# Mutations in an antibody Fv modelled against a FliG C-terminal domain-containing protein

The target was a FliG C-terminal domain-containing protein from Pseudomonadota.

Target sequence: KLAPLPENLVDVDDRSIQRLLQEVDSESLLIALKGAEQPLREKFLRNMSQRAADILRDDLANRGPVRLSQVENEQKAILLIVRRLAETGEMVIGSGEDTYV

Starting Fv, with VH and VL each numbered sequentially: VH: EVQLVESGGGLVKPGGSLRLSCAASGFTFSQSDMHWVRQAPGKGLEWVSSISGDTSKTYYADSVKGRFTISRDNSGNSLFLQMNSLRVEDTAVYYCARELNDKRYYLGGYGLDNWGQGTLVTVSS VL: QSVLTQTPSASGTPGQRVTISCSGSRSNIGRFAVYWFQQFPGAAPQLLIYRNNERPSGVPARFSGSKSDTSASLAISGLRSEDEAHYYCAADDGSLSGAVFGGGTKVTVL

Computed backbone of the complex, before any changes:
């Protein structure tokens, strides 16, 4: 099991999520989000148009069971995209809102 | 070959009604989201309404909400726009348009890759 | 009055590069993909660019799209007389139920 990629993305700013969405195929995102908690699902949904969010909500509700290995593979693929975007400065990860002491 | 052919336009008085039709061929109609976009004479494009392939979701511009109803007949490969309570500002060429299937549509969905020729609606006293 | 603001006209001679701008906001271009449409006189619009910078099959590579922050651009390199048309940008808008279009840019080939 990889480190909790989905939870880390909840804290990423909305502009970074929007940039990530430009790179992720719809089937990959659907399967990855089947394995995510509701806060992360909502993070992605609120960064979509009303129409796209409606489609994804229906797909999440109506998609039958998926293999855990398939979910993990799609989450890993998204993590690779996140890493690439972070390395080029197109995405800010690890929370830009860390508390300084 | 994808074809979209609009019909039903014409001259109508303010407060009147018209029903536009769009006949579709050359693709699996029920799998495509469909849209109406209008263009007033000499003006730009304005999105009017959208409907999902399975008909379960409909969307309207604020300017037409409550007055226009989009619908489709998937067995007859047809898209419709019922226009009620028409106003002078509804005067436009109305286009039927197909949305392309985009793997990354979550940030958009307005890849309207096929358009009909348009049908003119004139609302005048 | 368009939600997306486009330059109203642009012109060039054959072979030149012409750039069309489209300015929006955080609620549209800043969040969502930009689409471009080409419309010849008397004809329906045609999709030219989707998802910011992608070309549909059949659109020449001399058409390119880009966006930065809340603005988008369409560039036409190697301008040709057949490029004389109106060009519209469009994007979804999170404050509305659907898309918004720019007011259009008339490109004239001199």
């Amino acid at each position: 099991k990889l480190a909790p990629l989905p939870e880390n993305l909840v804290d990423v700013d909305d502009r970074s999520i929007q940039r990530l969405l430009q790179e992720v195929d719809s089937e990959s995102l659907l399967i990855a989000l089947k394995g995510a908690e509701q806060p992360l699902r909502e993070k992605f949904l609120r960064n979509m148009s009303q129409r796209a969010a409606d489609i994804l909500r229906d797909d999440l509700a109506n998609r039958g069971p998926v293999r855990l290995s398939q979910v993990e593979n799609e989450q890993k693929a998204i993590l690779l995209i996140v890493r690439r975007l972070a390395e080029t400065g197109e995405m800010v990860i690890g929370s830009g809102e860390d508390t300084y002491v | 070959e994808v074809q979209l052919v609009e019909s039903g336009g014409g001259l109508v008085k303010p407060g009147g009604s018209l029903r536009l039709s769009c006949a579709a061929s050359g693709f699996t109609f029920s799998q495509s989201d469909m849209h109406w976009v209008r263009q007033a004479p000499g003006k730009g494009l304005e999105w009017v309404s959208s409907i999902s392939g399975d008909t379960s979701k409909t969307y309207y511009a604020d300017s037409v909400k409550g007055r226009f109803t989009i619908s489709r007949d998937n067995s007859g490969n047809s898209l419709f726009l019922q226009m009620n309570s028409l106003r002078v500002e509804d005067t436009a060429v109305y286009y039927c348009a197909r949305e392309l299937n985009d793997k990354r549509y979550y940030l958009g969905g307005y890849g309207l890759d096929n358009w009909g020729q348009g049908t003119l609606v004139t609302v005048s006293s | 009055q368009s939600v997306l603001t486009q330059t109203p006209s642009a012109s060039g001679t054959p072979g030149q590069r012409v750039t069309i701008s489209c300015s929006g906001s955080r609620s549209n271009i800043g969040r969502f993909a930009v689409y471009w449409f080409q419309q010849f006189p008397g004809a329906a619009p045609q999709l030219l660019i989707y998802r910011n910078n992608e070309r549909p099959s059949g659109v020449p590579a001399r058409f390119s799209g880009s966006k930065s922050d809340t603005s988008a651009s369409l560039a036409i390199s190697g301008l040709r007389s057949e490029d004389e048309a109106h060009y519209y940008c469009a994007a979804d808008d999170g404050s509305l139920s659907g898309a918004v279009f720019g007011g259009g840019t008339k490109v004239t080939v001199l």

All structures and binding effects described here were predicted by computation, not measured.

Step 1. Mutating VH tyrosine 106 to arginine (CDR-H3) and VL arginine 26 to lysine (CDR-L1) reduced predicted binding, so the starting Fv remained the template, the best design so far. Tyr106 had rested against target Ser26, Leu29, Met48, Ala52 and Leu56, whereas arginine formed a salt bridge with target Asp59. VL Lys26 lost the original contact with the like-charged target Arg15. The new ion pair probably could not compensate for leaving a largely hydrophobic patch.

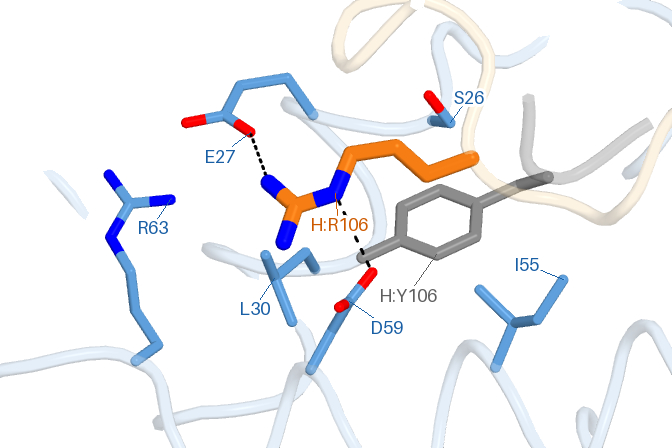
VH tyrosine 106 to arginine near target Ser26, Ile55 and Asp59, with the old binder laid onto the new pose, the old side chain gray, the new one orange and target residues blue. These views use one predicted model apiece and draw its polar contacts as dashes; only those that persist from model to model count as bonds in the text.

Step 2. VL glycine 94 to asparagine (CDR-L3) was predicted to be tolerated, with binding about the same, and was not retained. Glycine had made no consistent target contact, and asparagine only grazed target Arg46 and Met48, apparently too lightly to matter.

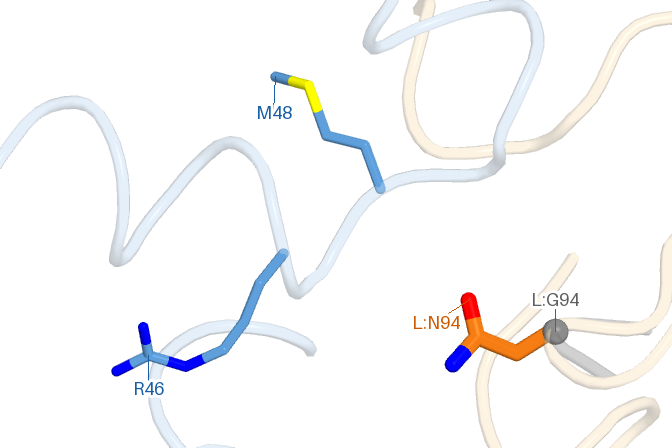
VL glycine 94 to asparagine, with target Arg46 and Met48.

Step 3. VL phenylalanine 32 to tryptophan (CDR-L1) was predicted to diminish binding and was dropped. Both rings lay against Met48 and Ser49 in a target loop, so the contacts did not explain the loss. The larger indole may have fitted this surface less well.

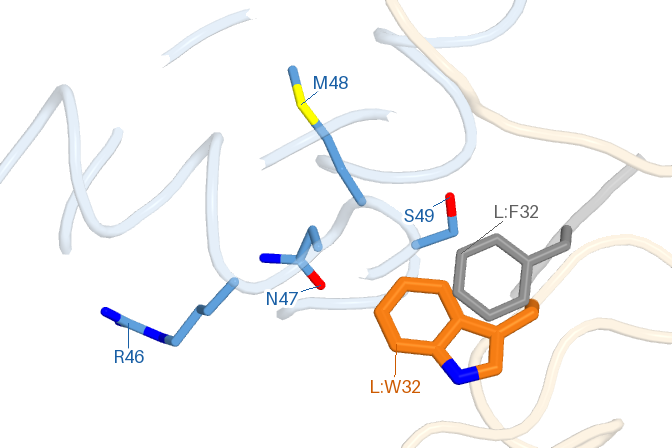
VL phenylalanine 32 to tryptophan, with target Arg46, Asn47, Met48 and Ser49.

Step 4. Together, VH tyrosine 59 to glycine (CDR-H2) and VL glycine 30 to tyrosine (CDR-L1) were predicted to be damaging, and the template stood. Tyr59 had leaned on target Gln50 and Arg51 and hydrogen-bonded to target Asp54, all of which glycine gave up. VL Tyr30 reached target Arg15, where glycine had only brushed target Gln18. The VH loss plausibly outweighed this gain.

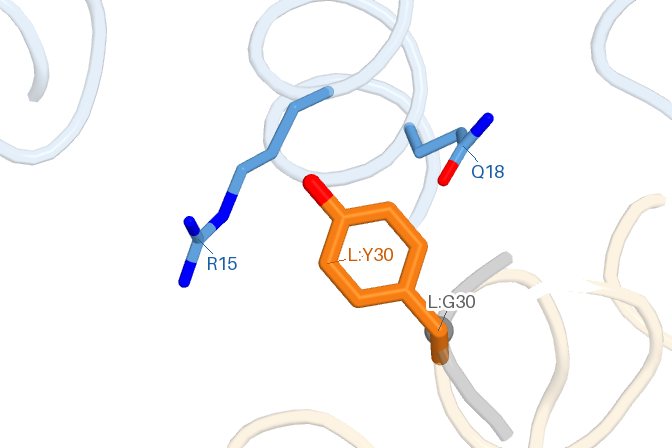
VL glycine 30 to tyrosine, with target Arg15 and Gln18.

Step 5. With VH aspartate 33 to serine (CDR-H1) and VH arginine 104 to tyrosine (CDR-H3), predicted binding was improved, and the variant became the template. Ser33 kept only a marginal contact with target Arg51 in place of a salt bridge. Arg104 had touched target Glu23 and hydrogen-bonded to the backbone of target Gln22, while tyrosine spread across target Glu23, Val24 and Asp25. The ring may have suited this helix end and loop, and Arg51 still had VH Glu99 as an acidic partner. Neither mutation could be credited separately.

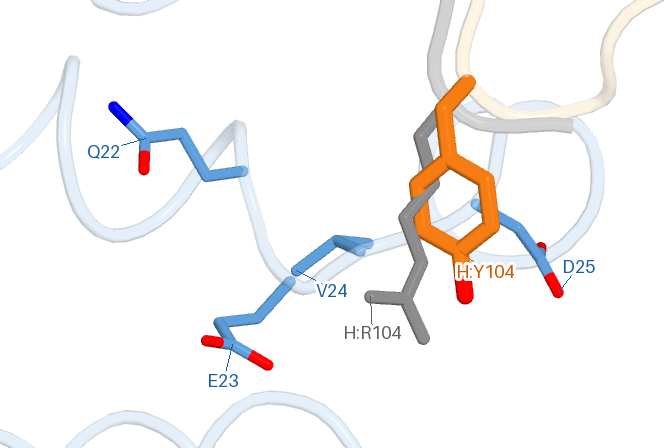
VH arginine 104 to tyrosine, with target Gln22, Glu23, Val24 and Asp25.

Step 6. VH serine 33 to glutamate and VL arginine 31 to tryptophan (CDR-L1) were predicted to diminish binding, and neither was kept. Glu33 restored a salt bridge to target Arg51, which VH Tyr110 also engaged. Trp31 preserved the contact of arginine with target Gln18 and added a hydrogen bond to it. These gains did not account for the outcome, although burying more charge or bulk may have carried a cost.

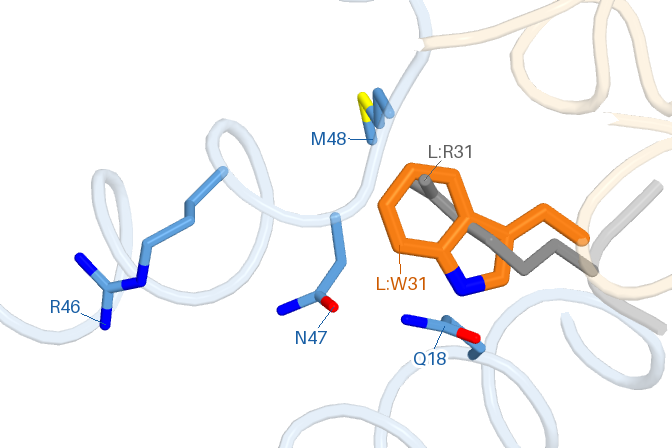
VL arginine 31 to tryptophan, with target Gln18, Arg46, Asn47 and Met48.

Step 7. Combining VH tyrosine 106 to phenylalanine with VH tyrosine 110 to glutamine, both in CDR-H3, greatly reduced predicted binding, and the variant was discarded. It could not be placed reliably on the target, so its contacts were unknown. In the template, Tyr106 had contacted target Leu21, Asp25, Ser26, Leu29 and Met48 and hydrogen-bonded to the Ser26 backbone, while Tyr110 had skimmed target Arg51. Losing the Tyr106 hydroxyl or any support Tyr110 gave the loop could have been responsible.

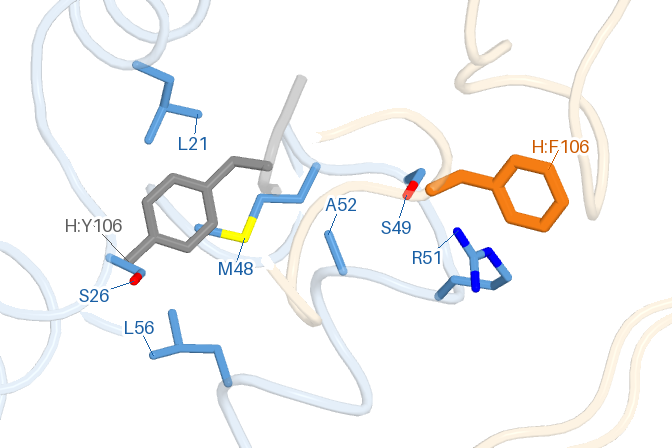
VH tyrosine 106 to phenylalanine near target Leu21, Ser26 and Met48, with the variant laid onto the earlier design's pose.

Step 8. VH tyrosine 59 to proline and VH leucine 107 to methionine (CDR-H3) were predicted to be severely damaging and were not adopted. Proline retained only a faint contact with target Arg51, losing those of tyrosine with target Gln50 and Asp54. Methionine extended the contact of leucine with target Gln22 to target Leu21. Proline seemed the likelier cause, since it removed the ring and hydroxyl and could also have distorted the backbone.

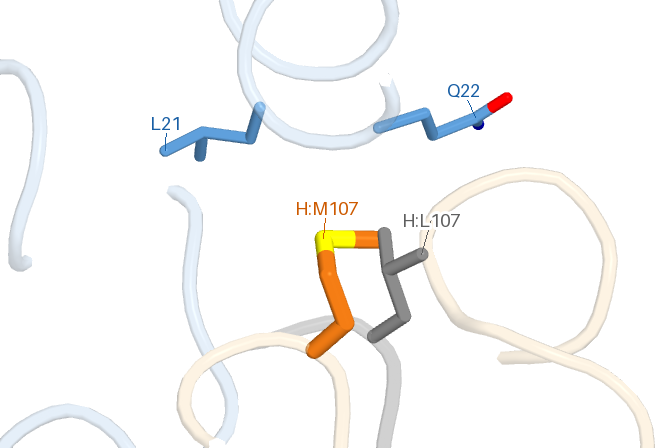
VH leucine 107 to methionine, with target Leu21 and Gln22.

Step 9. Predicted binding was sharply reduced by VH glutamate 99 to arginine (CDR-H3) with VL arginine 31 to lysine, and the template was retained. No dependable model of the complex emerged. Glu99 had formed a salt bridge with target Arg51, and VL Arg31 had lain against target Gln18. Reversing the charge opposite Arg51 would be expected to cause repulsion, though a contribution from the lysine could not be excluded.

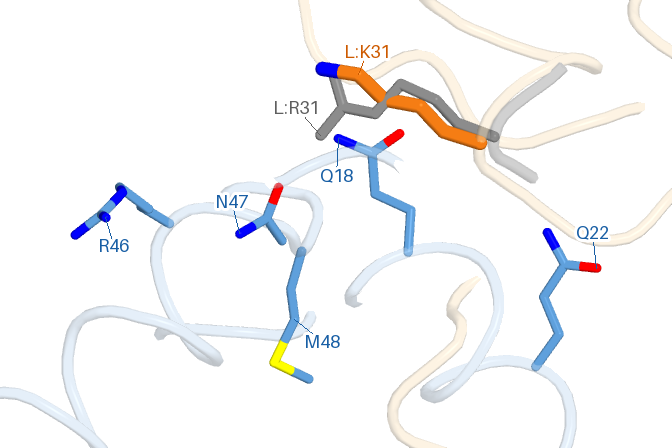
VL arginine 31 to lysine, with target Gln18, Gln22 and Arg46.

Step 10. VH tyrosine 104 to arginine with VL glycine 98 to aspartate (CDR-L3) was predicted to diminish binding and was set aside. Arg104 hydrogen-bonded to the backbone of target Gln22 and Glu23 and still touched Glu23 and Val24, but lost the contact of tyrosine with Asp25. VL position 98 had no lasting target contact in either form. The result suggested that a flat ring served VH position 104 better than a flexible cation, without isolating that effect.

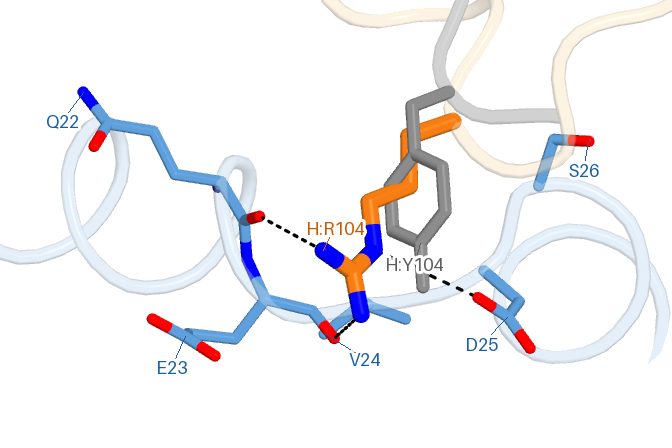
VH tyrosine 104 to arginine, with target Gln22 through Ser26.

Step 11. VH leucine 107 to serine was predicted to boost binding and was carried into the template. Leucine had rested on target Gln22, whereas serine made no persistent target contact. Nearby, VH Tyr105 gained contacts with target Leu29, Met48 and Leu56, while VH Tyr106 left target Ser26 and Met48 and VH Lys103 left target Asp25. The smaller side chain may have let CDR-H3 resettle with Tyr105 on the hydrophobic patch, making the benefit indirect.

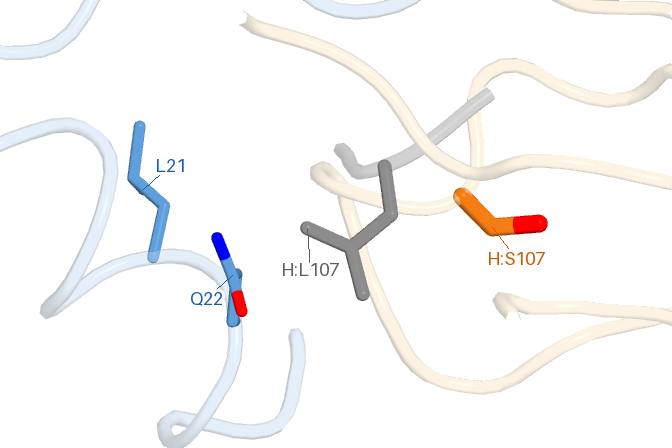
VH leucine 107 to serine, with target Leu21 and Gln22.

Step 12. Reverting VH serine 33 to aspartate and VH tyrosine 104 to arginine reduced predicted binding, so Ser33 and Tyr104 stayed. Asp33 regained its salt bridge with target Arg51. Where tyrosine had covered target Val24 and Asp25, Arg104 touched Glu23 and Val24, formed a salt bridge with Asp25 and hydrogen-bonded to the Glu23 backbone. VH Tyr105, however, withdrew from target Leu29, Met48 and Leu56. The added polar contacts were apparently worth less than that hydrophobic packing.

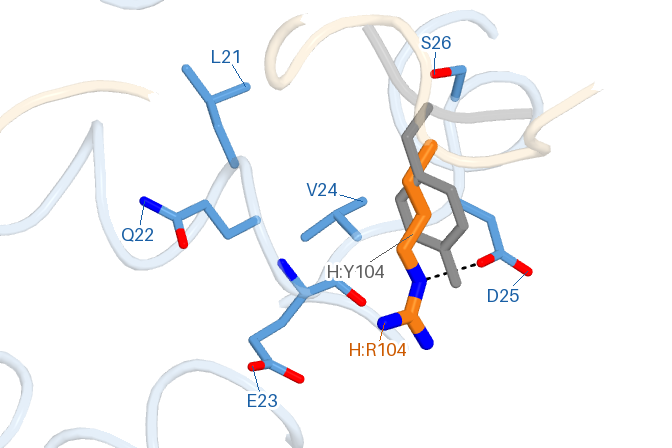
VH tyrosine 104 to arginine, with target Leu21 through Ser26.

Step 13. VH serine 52 to arginine (CDR-H2) and VL glycine 30 to aspartate were predicted to be advantageous, and both entered the template. Ser52 had made no stable target contact, but arginine lay along target Ile55 and formed salt bridges with target Asp58 and Asp59. VL Asp30 exchanged the slight contact of glycine with target Gln18 for a salt bridge to target Arg15. VH Lys57 switched its salt bridge from target Asp58 to Asp54, and VH Ser50 gained a hydrogen bond to target Arg51. Both mutations put complementary charge at little-used positions, which plausibly explained their joint benefit.

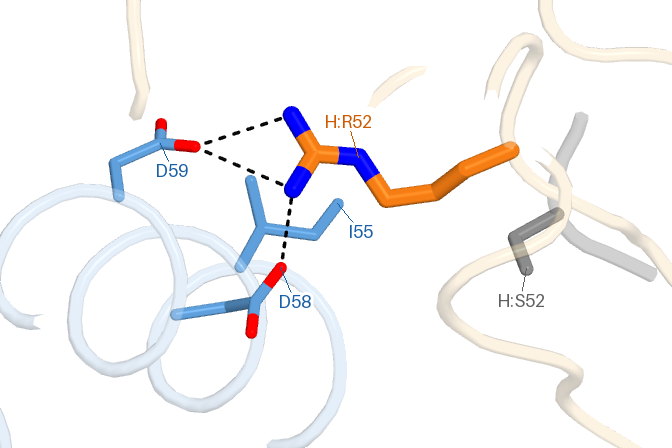
VH serine 52 to arginine, with target Ile55, Asp58 and Asp59.

Step 14. VH tyrosine 59 to arginine with VH glycine 108 to isoleucine (CDR-H3) greatly reduced predicted binding and was rejected. Arg59 stayed against target Arg51 and replaced the hydrogen bond to target Asp54 with a salt bridge, while VH Lys57 lost its own bridge to Asp54. Ile108 lacked the backbone hydrogen bond that glycine had made to Arg51. Hydrogen bonds from VH Ser50 to Arg51 and from the VL Leu96 backbone to target Gln50 also disappeared. Positive charge beside Arg51 and a bulky, less flexible loop residue could each have disturbed this network.

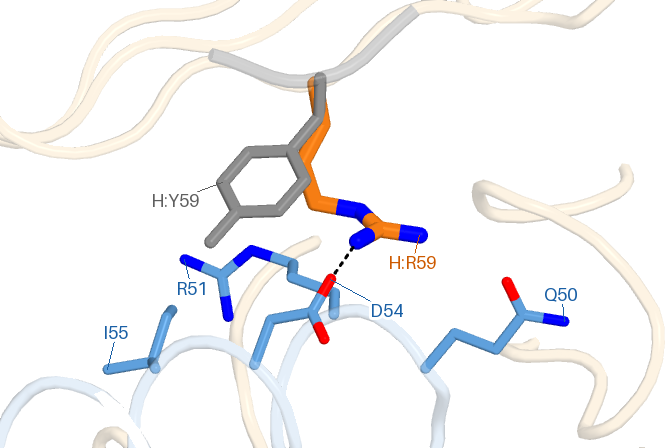
VH tyrosine 59 to arginine, with target Gln50, Arg51, Asp54 and Ile55.

Step 15. After VH serine 56 to leucine (CDR-H2), predicted binding was essentially unchanged, as was the template. Serine had been just within reach of target Asp58. Leucine made no regular target contact, and VH Thr55 met Asp58 instead, suggesting that position 56 was peripheral.

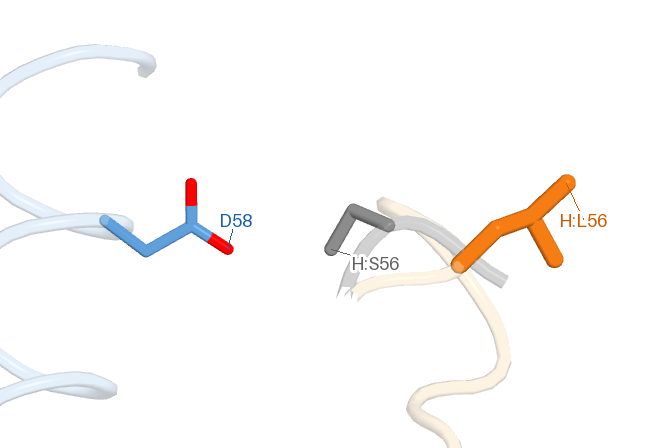
VH serine 56 to leucine, with target Asp58.

Step 16. VL aspartate 92 to glutamate (CDR-L3) was predicted to be tolerated, with no clear gain, and was not carried forward. Both acids contacted and hydrogen-bonded to target Ser49, so the site seemed to accommodate either length. The hydrogen bond from VH Ser50 to target Arg51 was lost without evident cost.

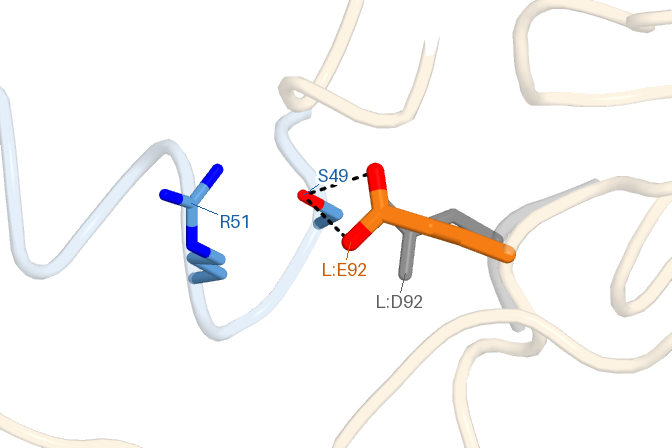
VL aspartate 92 to glutamate, with target Ser49 and Arg51.

Step 17. VH glutamate 99 to aspartate and VH tyrosine 106 to leucine were predicted to diminish binding severely, and the template stood. Asp99 kept the salt bridge to target Arg51. Tyr106 had lain against target Leu21 and Gln22, whereas leucine moved onto target Ser26, Leu29, Met48 and Leu56, much the same surface that VH Tyr105 had used. Hydrogen bonds formed elsewhere, but Tyr105 lost one to target Asp59, VH Ser50 lost one to Arg51 and VH Lys57 lost its salt bridge to target Asp54. Either mutation may have pulled CDR-H3 into a less favorable arrangement.

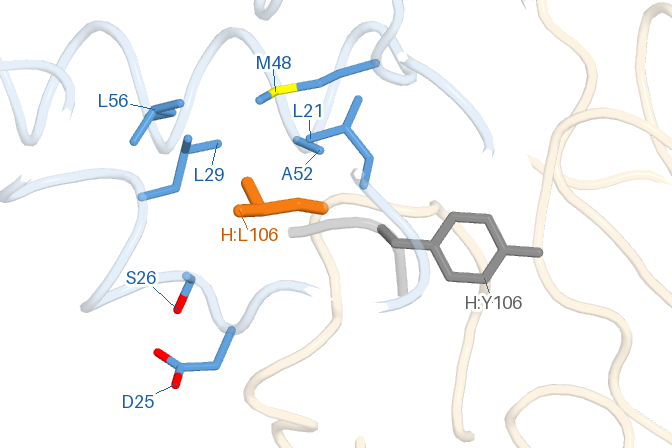
VH tyrosine 106 to leucine, with target Leu21, Ser26, Leu29, Met48 and Leu56.

The best design overall was the template from step 13. It carried Ser33, Arg52, Tyr104 and Ser107 in VH and Asp30 in VL. Its predicted binding was greatly improved over the starting Fv, and its interface was modelled with confidence.

Final Fv: VH: EVQLVESGGGLVKPGGSLRLSCAASGFTFSQSSMHWVRQAPGKGLEWVSSIRGDTSKTYYADSVKGRFTISRDNSGNSLFLQMNSLRVEDTAVYYCARELNDKYYYSGGYGLDNWGQGTLVTVSS VL: QSVLTQTPSASGTPGQRVTISCSGSRSNIDRFAVYWFQQFPGAAPQLLIYRNNERPSGVPARFSGSKSDTSASLAISGLRSEDEAHYYCAADDGSLSGAVFGGGTKVTVL

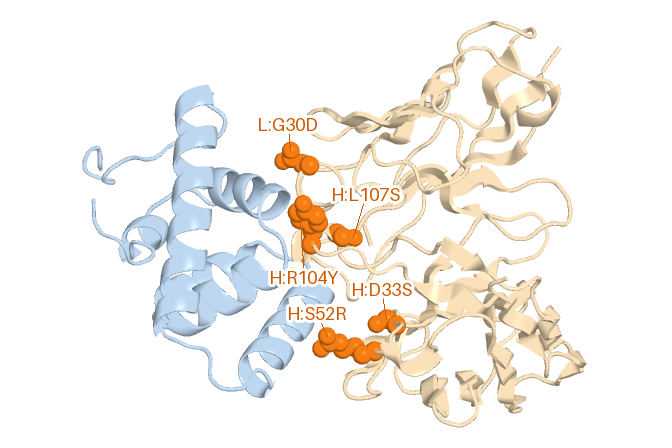
The whole final complex, with the target pale blue, the binder pale orange and side chains that differ from the start as orange spheres.

The predictions favored aromatic side chains at the center of the interface. In CDR-H3, Tyr104 covered target Gln22, Val24 and Asp25, Tyr105 covered target Ser26, Met48 and Leu56, and Tyr106 covered target Leu21 and Gln22. These were best followed by a small serine at VH 107 and by Gly108, whose backbone bonded to target Arg51. VH Tyr59 lay against target Arg51 and Asp54, and VL Phe32 against target Met48 and Ser49.

Around these rings, the predictions favored matched charges: VH Glu99 opposite target Arg51, VH Arg52 and Lys57 opposite target Asp54, Asp58 and Asp59, and VL Asp30 opposite target Arg15. Either acid served at VL 92, beside target Ser49, while the mutations at VH 56 and VL 94 made little difference.

The predictions disfavored tryptophan at VL 32. They also disfavored every variant that replaced VH Tyr59, Glu99, Tyr106 or VL Arg31, or that returned an acid to VH 33 or arginine to VH 104, although those mutations were only tested in pairs. In general, added salt bridges were not favored when they came at the expense of existing aromatic contacts.